# Side-chain changes in a minibinder against an *Anaerovibrio lipolyticus* ATPase

The target was an ATPase from *Anaerovibrio lipolyticus*, or possibly one domain of it.

Target sequence: MENVIFLELLRRWGEVYVGKVDNLEVDFVAVQNGEPCYYQVAYTVIDDDGSILKRELAPLKRIKDYNKRFLITMDLAPKMSHDGITQIYALDWLMSGRS

Starting binder sequence: SRRKLYLRIIKDFIQFVKDAKEIVDKLAKNVSKELRKEFDRTYREIMAALRKLKKEAEKAKSDKEAEELMKRAMKLAKRIFIAAAIMKIADQ

Here is the predicted structure of the unmutated complex.
């Protein structure tokens, strides 16, 4: 899953890195019109206590700028926000071409 | 129970594969017949495997067994996402 998202980000924007904030890794940072956008990727964040979702969001919550932050999953969730972090269905993201 | 959770995740992956087919059907007029046939074959293979995994998960006797079935289903969902991405690139 991560390899496909990396290739699609690279195709869309041309400049993609693995990011790091404090001791936490950000899966991808894509440079879009000179500004970074941040991505976390998971197959699922569904869990009985929410710990997977908390773990996936943690690096994005540490980012102090106002640039776009995304969580891409295969979960059947409506597009939603976690305090400014946009969770998006992987197929919707793949087909949108805008992020 | 964790078995119910893992079974639900497998059902969500089945829906993910169905959604991928639906999206690719909308792209079909702009891609070659050979790429479309390859996607349809991949879809049928993955859906058959997922239905078998779902039946096995319904009968799972431990959380560990259900988790392994869910991990196998996750890999199948990854394969359909790759196939859908190829179809999107070809549609350009």
């Amino acid at each position: 899953m991560e390899n496909v998202i990396f290739l699609e980000l690279l195709r869309r924007w041309g400049e993609v890195y693995v990011g790091k904030v404090d001791n936490l890794e950000v899966d991808f940072v894509a440079v879009q019109n000179g500004e970074p956008c941040y991505y976390q990727v998971a197959y699922t964040v569904i869990d009985d206590d929410g710990s997977i979702l908390k773990r996936e969001l943690a690096p994005l919550k540490r980012i102090k700028d106002y640039n776009k932050r995304f969580l891409i999953t295969m979960d059947l969730a409506p597009k939603m926000s976690h305090d400014g972090i946009t969770q998006i269905y992987a197929l919707d993201w793949l087909m949108s071409g805008r992020s | 129970s964790r078995r119910k959770l893992y079974l639900r995740i497998i059902k969500d992956f089945i829906q993910f594969v169905k959604d991928a087919k639906e999206i690719v059907d909308k792209l079909a007029k702009n891609v070659s017949k050979e790429l479309r046939k390859e996607f349809d074959r991949t879809y049928r293979e993955i859906m058959a495997a997922l239905r078998k995994l779902k039946k096995e998960a319904e009968k799972a006797k431990s959380d560990k067994e259900a988790e392994e079935l869910m991990k196998r289903a996750m890999k199948l969902a990854k394969r359909i996402f790759i196939a859908a991405a190829i179809m999107k690139i070809a549609d350009q």

All structures and effects were computed rather than measured, with each effect judged by comparing the scores of predicted interfaces.

## 1. Phe13 to Leu and Met74 to Glu

Changing binder Phe13 to Leu and Met74 to Glu greatly reduced predicted binding relative to the starting design, the initial reference. Phe13 had rested against the target's own Met74, and binder Met74 against target Tyr43. The mutant could not be placed reliably, leaving the cause unresolved.

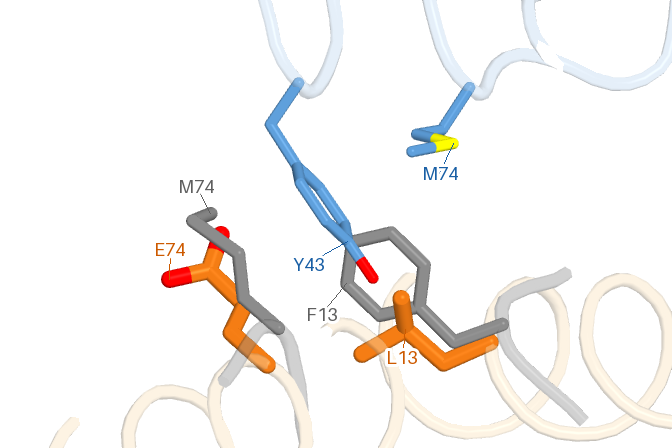
Phe13 to Leu and Met74 to Glu near target Tyr43 and Met74, with old side chains gray, new ones orange and target residues blue. In every panel, a dashed line is a polar contact in that particular model; the text goes by what most predictions agree on, which may be fewer bonds.

## 2. Ala20 to Ile and Ala84 to Gly

Ala20 to Ile with Ala84 to Gly was predicted to be strongly deleterious. Ala20 had sat against target Leu91, while Ala84 only grazed Leu91 and Leu94. No dependable complex emerged; isoleucine may have crowded Leu91, or glycine may have destabilized helix 3.

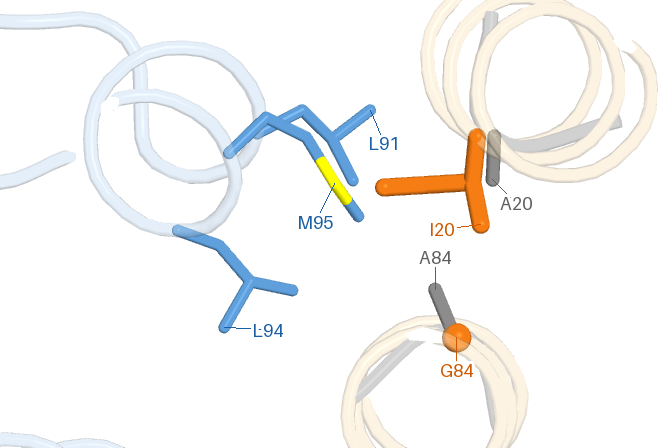
Ala20 to Ile and Ala84 to Gly, overlaid on the reference pose near target Leu91, Leu94 and Met95.

## 3. Phe16 to Val and Gln92 to Glu

The mutant combining Phe16 to Val and Gln92 to Glu was far inferior by the score, and its placement was uncertain. Phe16 had spanned target Met74, Tyr89, Ala90 and Leu91, whereas Gln92 scarcely reached Arg11. Losing the ring seemed the likelier cause, though it was not isolated.

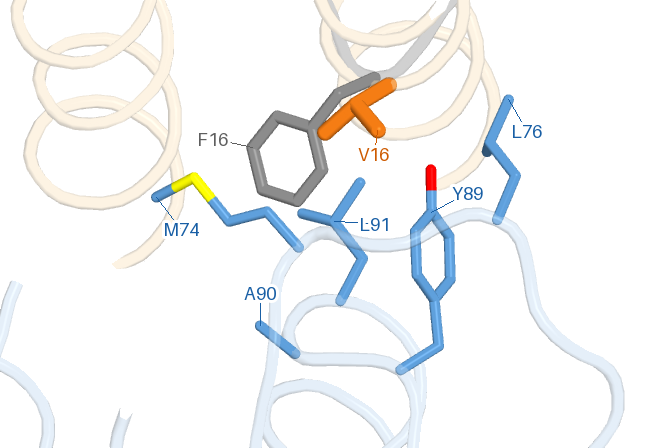
Phe16 to Val, overlaid on the reference pose near target Met74, Tyr89, Ala90 and Leu91.

## 4. Asp19 to Thr

Asp19 to Thr alone was predicted to diminish binding sharply. The aspartate had lain against target Tyr89 and hydrogen-bonded to it. The mutant had no reliable orientation, but the neutral, branched threonine plausibly could not reproduce that bond.

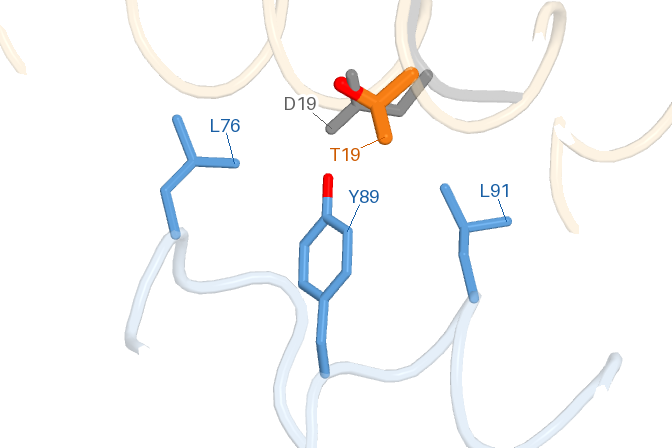
Asp19 to Thr, overlaid on the reference pose near target Leu76, Tyr89 and Leu91.

## 5. Phe16 to Val and Lys78 to Met

With Phe16 to Val and Lys78 to Met, the modelled interaction got weaker. Met78 preserved the contacts with target Met1 and Tyr43. Val16 kept target Met74 and Tyr89 but lost Ala90 and Leu91, suggesting that it was too small for this hydrophobic patch. Other helix 1 contacts also disappeared, despite gains near the binder's C-terminus.

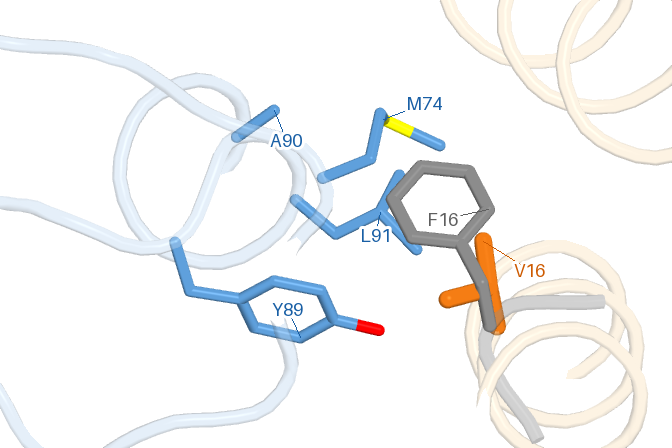
Phe16 to Val beside target Met74, Tyr89, Ala90 and Leu91.

## 6. Ile23 to Leu and Ile82 to Trp

Ile23 to Leu with Ile82 to Trp reduced predicted binding. Trp82 retained target Val4 and added Asn3 and Leu7, but Leu23 held only Met95, giving up Leu91. Contacts with target Thr44 and Ala90 also lapsed. The added surface apparently did not repay these losses.

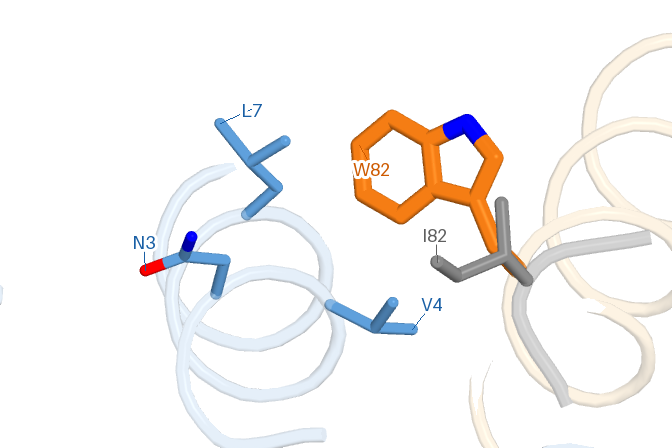
Ile82 to Trp beside target Asn3, Val4 and Leu7.

## 7. Phe16 to Met and Ala77 to Leu

Together, Phe16 to Met and Ala77 to Leu were predicted to be highly deleterious. Both original residues had touched target Met74, so a flexible chain on one side and extra bulk on the other may have spoiled the fit. No trustworthy structure was available to check this.

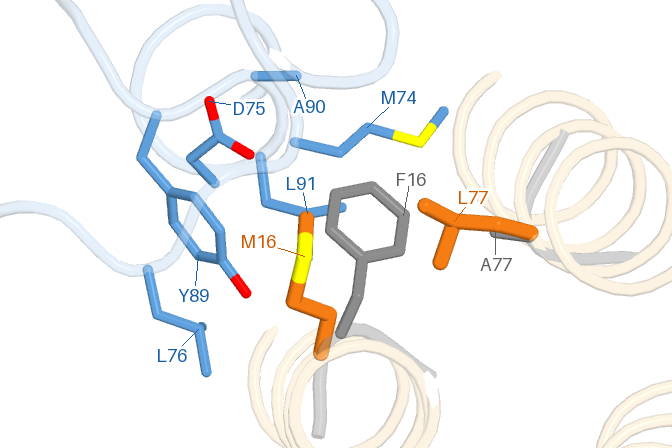
Phe16 to Met and Ala77 to Leu, overlaid on the reference pose near target Met74, Tyr89 and Leu91.

## 8. Ile9 to Leu and Lys88 to Ile

Ile9 to Leu with Lys88 to Ile improved predicted binding, and this mutant became the reference. Residue 9 moved from target Thr44 to Ile46. Ile88 still touched target Leu94 and Met95, but gave up a salt bridge to Glu8 and a hydrogen bond to the Leu94 backbone. In exchange it met target Arg98 through packing and a backbone hydrogen bond, and binder Asp91 formed a salt bridge with that arginine. Removing a positive charge near target Arg11 and Arg12 may have helped, but neither change could be credited separately.

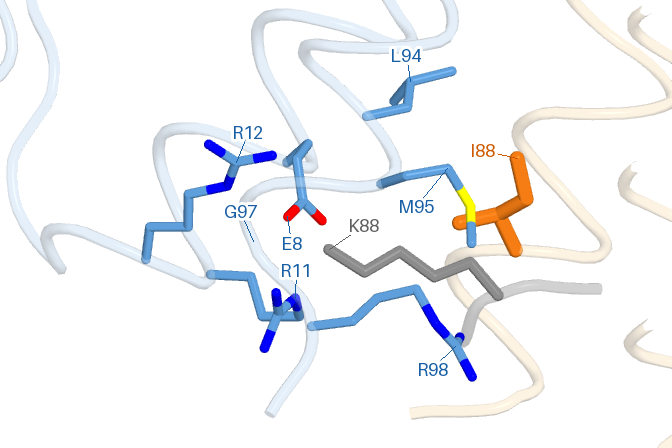
Lys88 to Ile among target Glu8, Arg11, Arg12, Leu94, Met95 and Arg98.

## 9. Ile89 to Trp

Ile89 to Trp was predicted to boost binding greatly and was carried into the reference. Isoleucine had only brushed target Val4 and Glu8. Tryptophan lay against Val4, Leu7 and Glu8 and hydrogen-bonded to Glu8. The indole probably suited this target helix by offering both a broad nonpolar face and an NH donor.

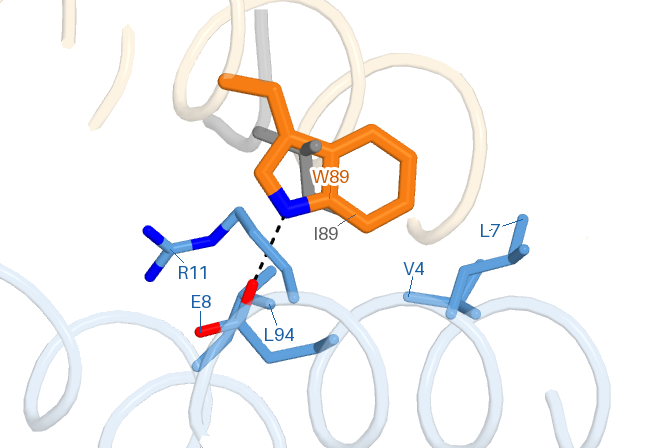
Ile89 to Trp beside target Val4, Leu7, Glu8 and Arg11.

## 10. Gln15 to Glu and Phe81 to Ile

After Gln15 to Glu and Phe81 to Ile, the modelled interaction was much weaker and its geometry uncertain. Gln15 had touched target Leu76, while Phe81 had nestled among Met1, Val4, Ile5, Met74, Ala90, Leu91 and Leu94. Isoleucine may have underfilled that pocket, although the new charge could also have contributed.

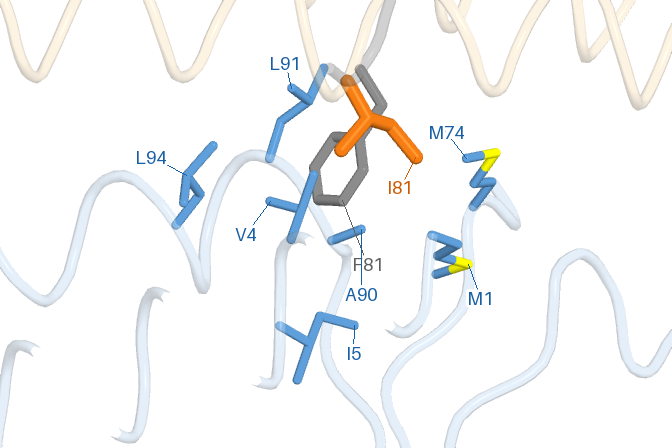
Phe81 to Ile, overlaid on the reference pose among target Met1, Val4, Ile5, Met74, Ala90, Leu91 and Leu94.

## 11. Met74 to Gln and Ile88 to Lys

Changing binder Met74 to Gln and Ile88 to Lys gave a mutant superior by the score, which became the reference. Gln74 stayed against target Tyr43. The restored Lys88 recovered its bonds to target Glu8 and the Leu94 backbone, and binder Ala85 regained Leu94, while contacts with target Arg98 were lost. Since opposite changes at position 88 had each accompanied a gain, the partner changes or the presence of Trp89 may have been decisive.

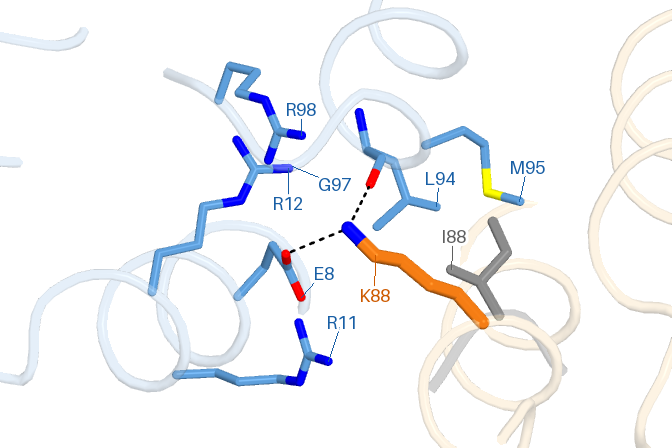
Ile88 to Lys among target Glu8, Arg11, Arg12, Leu94, Met95 and Arg98.

## 12. Phe16 to Trp

Phe16 to Trp markedly reduced predicted binding. Like valine, tryptophan kept target Met74 and Tyr89 but missed Ala90 and Leu91. Binder Arg8 and Leu9 also parted from target Ile46. The site therefore appeared to require the shape of phenylalanine, with aromaticity alone being insufficient.

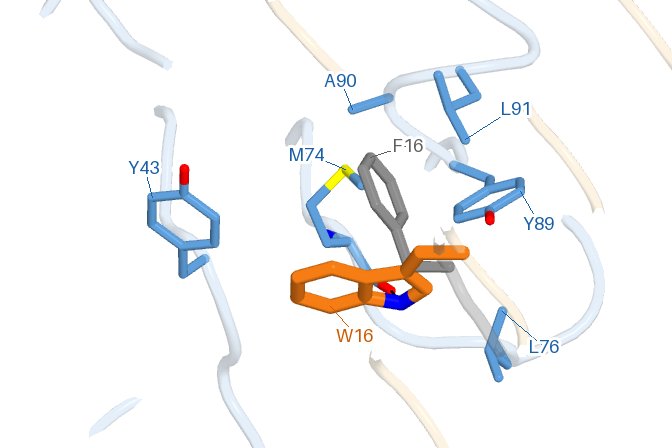
Phe16 to Trp beside target Met74, Tyr89, Ala90 and Leu91.

## 13. Leu9 to Phe and Ala20 to Arg

Leu9 to Phe with Ala20 to Arg was far inferior by the score and yielded no credible arrangement. Leu9 had contacted target Thr44 and Ile46, and Ala20 had contacted Leu91. Either enlargement might have caused crowding, and arginine would also have brought charge to a nonpolar surface.

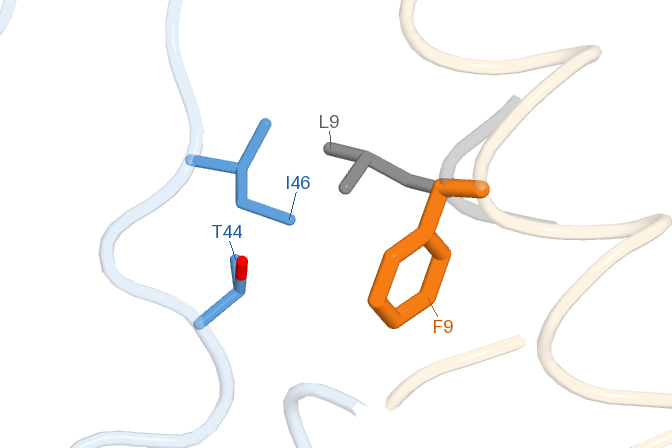
Leu9 to Phe, overlaid on the reference pose near target Thr44 and Ile46.

## 14. Phe81 to Trp and Lys88 to Asp

Phe81 to Trp and Lys88 to Asp were jointly predicted to diminish binding severely. The mutant's position was poorly defined. Tryptophan may have overfilled the pocket around Phe81, and aspartate may have turned the attraction to target Glu8 into repulsion.

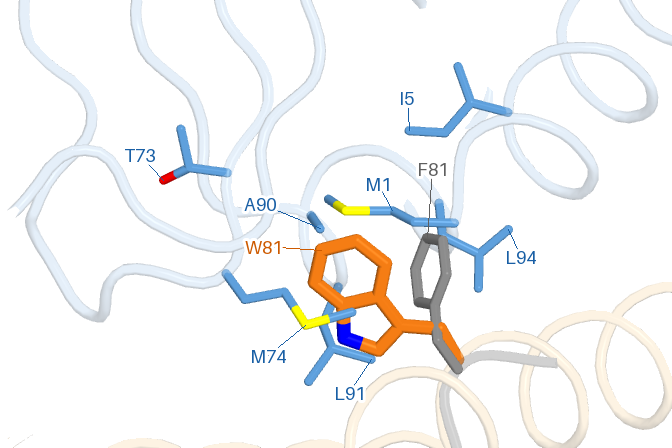
Phe81 to Trp, overlaid on the reference pose among target Met1, Ile5, Met74, Leu91 and Leu94.

## 15. Arg2 to Ala and Ala77 to Val

Arg2 to Ala with Ala77 to Val was predicted to be deleterious. Truncating Arg2 removed its salt bridge to target Asp48. Val77 met target Met74 more fully, but binder Leu9, Phe13 and Phe16 lost Ile46, Met74 and Ala90, respectively, suggesting a less well seated helix 1.

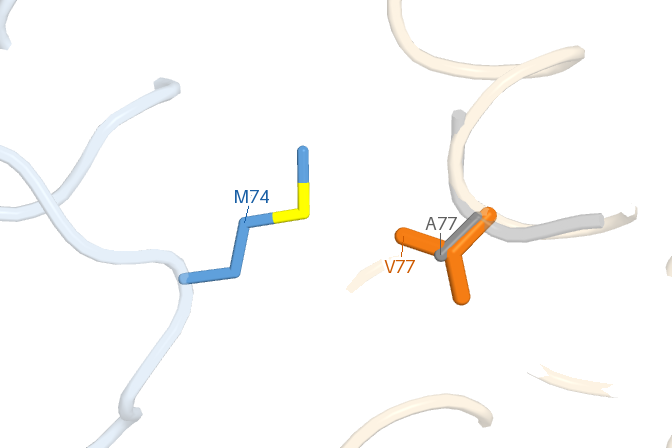
Ala77 to Val beside target Met74.

## 16. Ile23 to Glu and Ala77 to Met

Ile23 to Glu with Ala77 to Met left predicted binding essentially unchanged, and the reference was retained. Glu23 still touched target Leu91 and Met95, presumably through its methylene groups. Met77 reached target Tyr43 and Met74, perhaps offsetting packing lost by binder Phe13, Asp19 and Leu27.

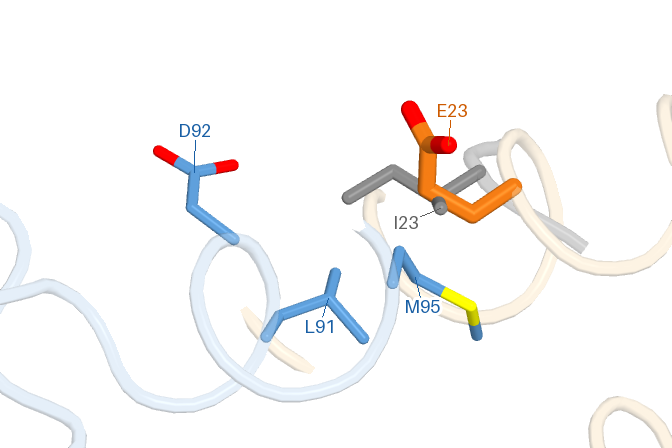
Ile23 to Glu beside target Leu91, Asp92 and Met95.

## 17. Leu9 to Tyr and Phe16 to Met

Leu9 to Tyr with Phe16 to Met made the modelled interaction much weaker. Tyr9 hydrogen-bonded to the backbone of target Ile46 but left Thr44. Met16 gained target Leu76 while losing Ala90 and Leu91, the same loss seen with valine and tryptophan.

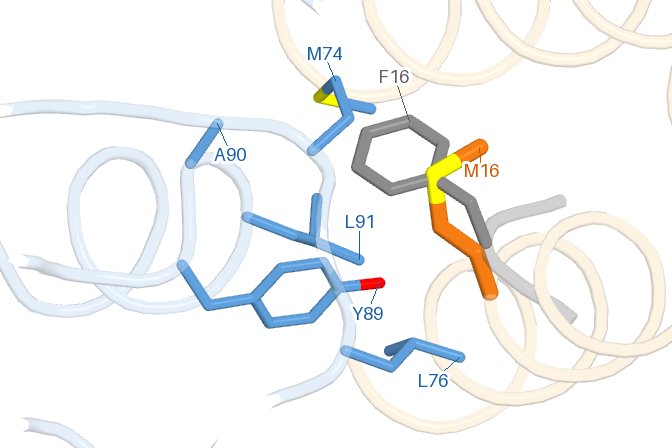
Phe16 to Met beside target Met74, Leu76, Tyr89, Ala90 and Leu91.

## What the predictions favored

The best design was mutant 11, far superior to the start by the score and confidently modelled. Its net changes were Ile9 to Leu, Met74 to Gln and Ile89 to Trp.

Final binder sequence: SRRKLYLRLIKDFIQFVKDAKEIVDKLAKNVSKELRKEFDRTYREIMAALRKLKKEAEKAKSDKEAEELMKRAQKLAKRIFIAAAIMKWADQ

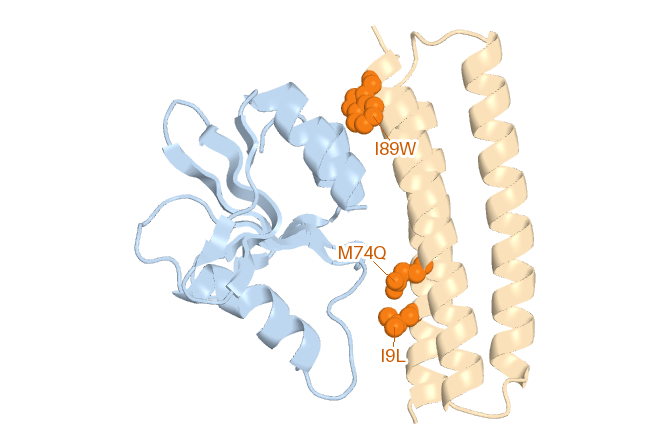
The final complex, with the target pale blue, the binder pale orange and the side chains differing from the start as orange spheres.

The predictions favored phenylalanines at binder positions 16 and 81, covering the hydrophobic surface around target Met74, Ala90 and Leu91. Beside this core they favored Asp19, hydrogen-bonded to target Tyr89, and Trp89 against target Val4, Leu7 and Glu8, the only gain traced to a single change. The best design also had leucine at 9, a small alanine at 20, neutral glutamine at 74, and salt bridges from Arg2 and Lys88 to target Asp48 and Glu8, although these were tested only in pairs.

The clearest changes to avoid were threonine at 19 and replacements of Phe16 that lost target Ala90 and Leu91. Paired changes also argued, less conclusively, against resizing Phe81 and against bulk at 20, aromatic rings at 9, and acidic side chains at 74 or 88.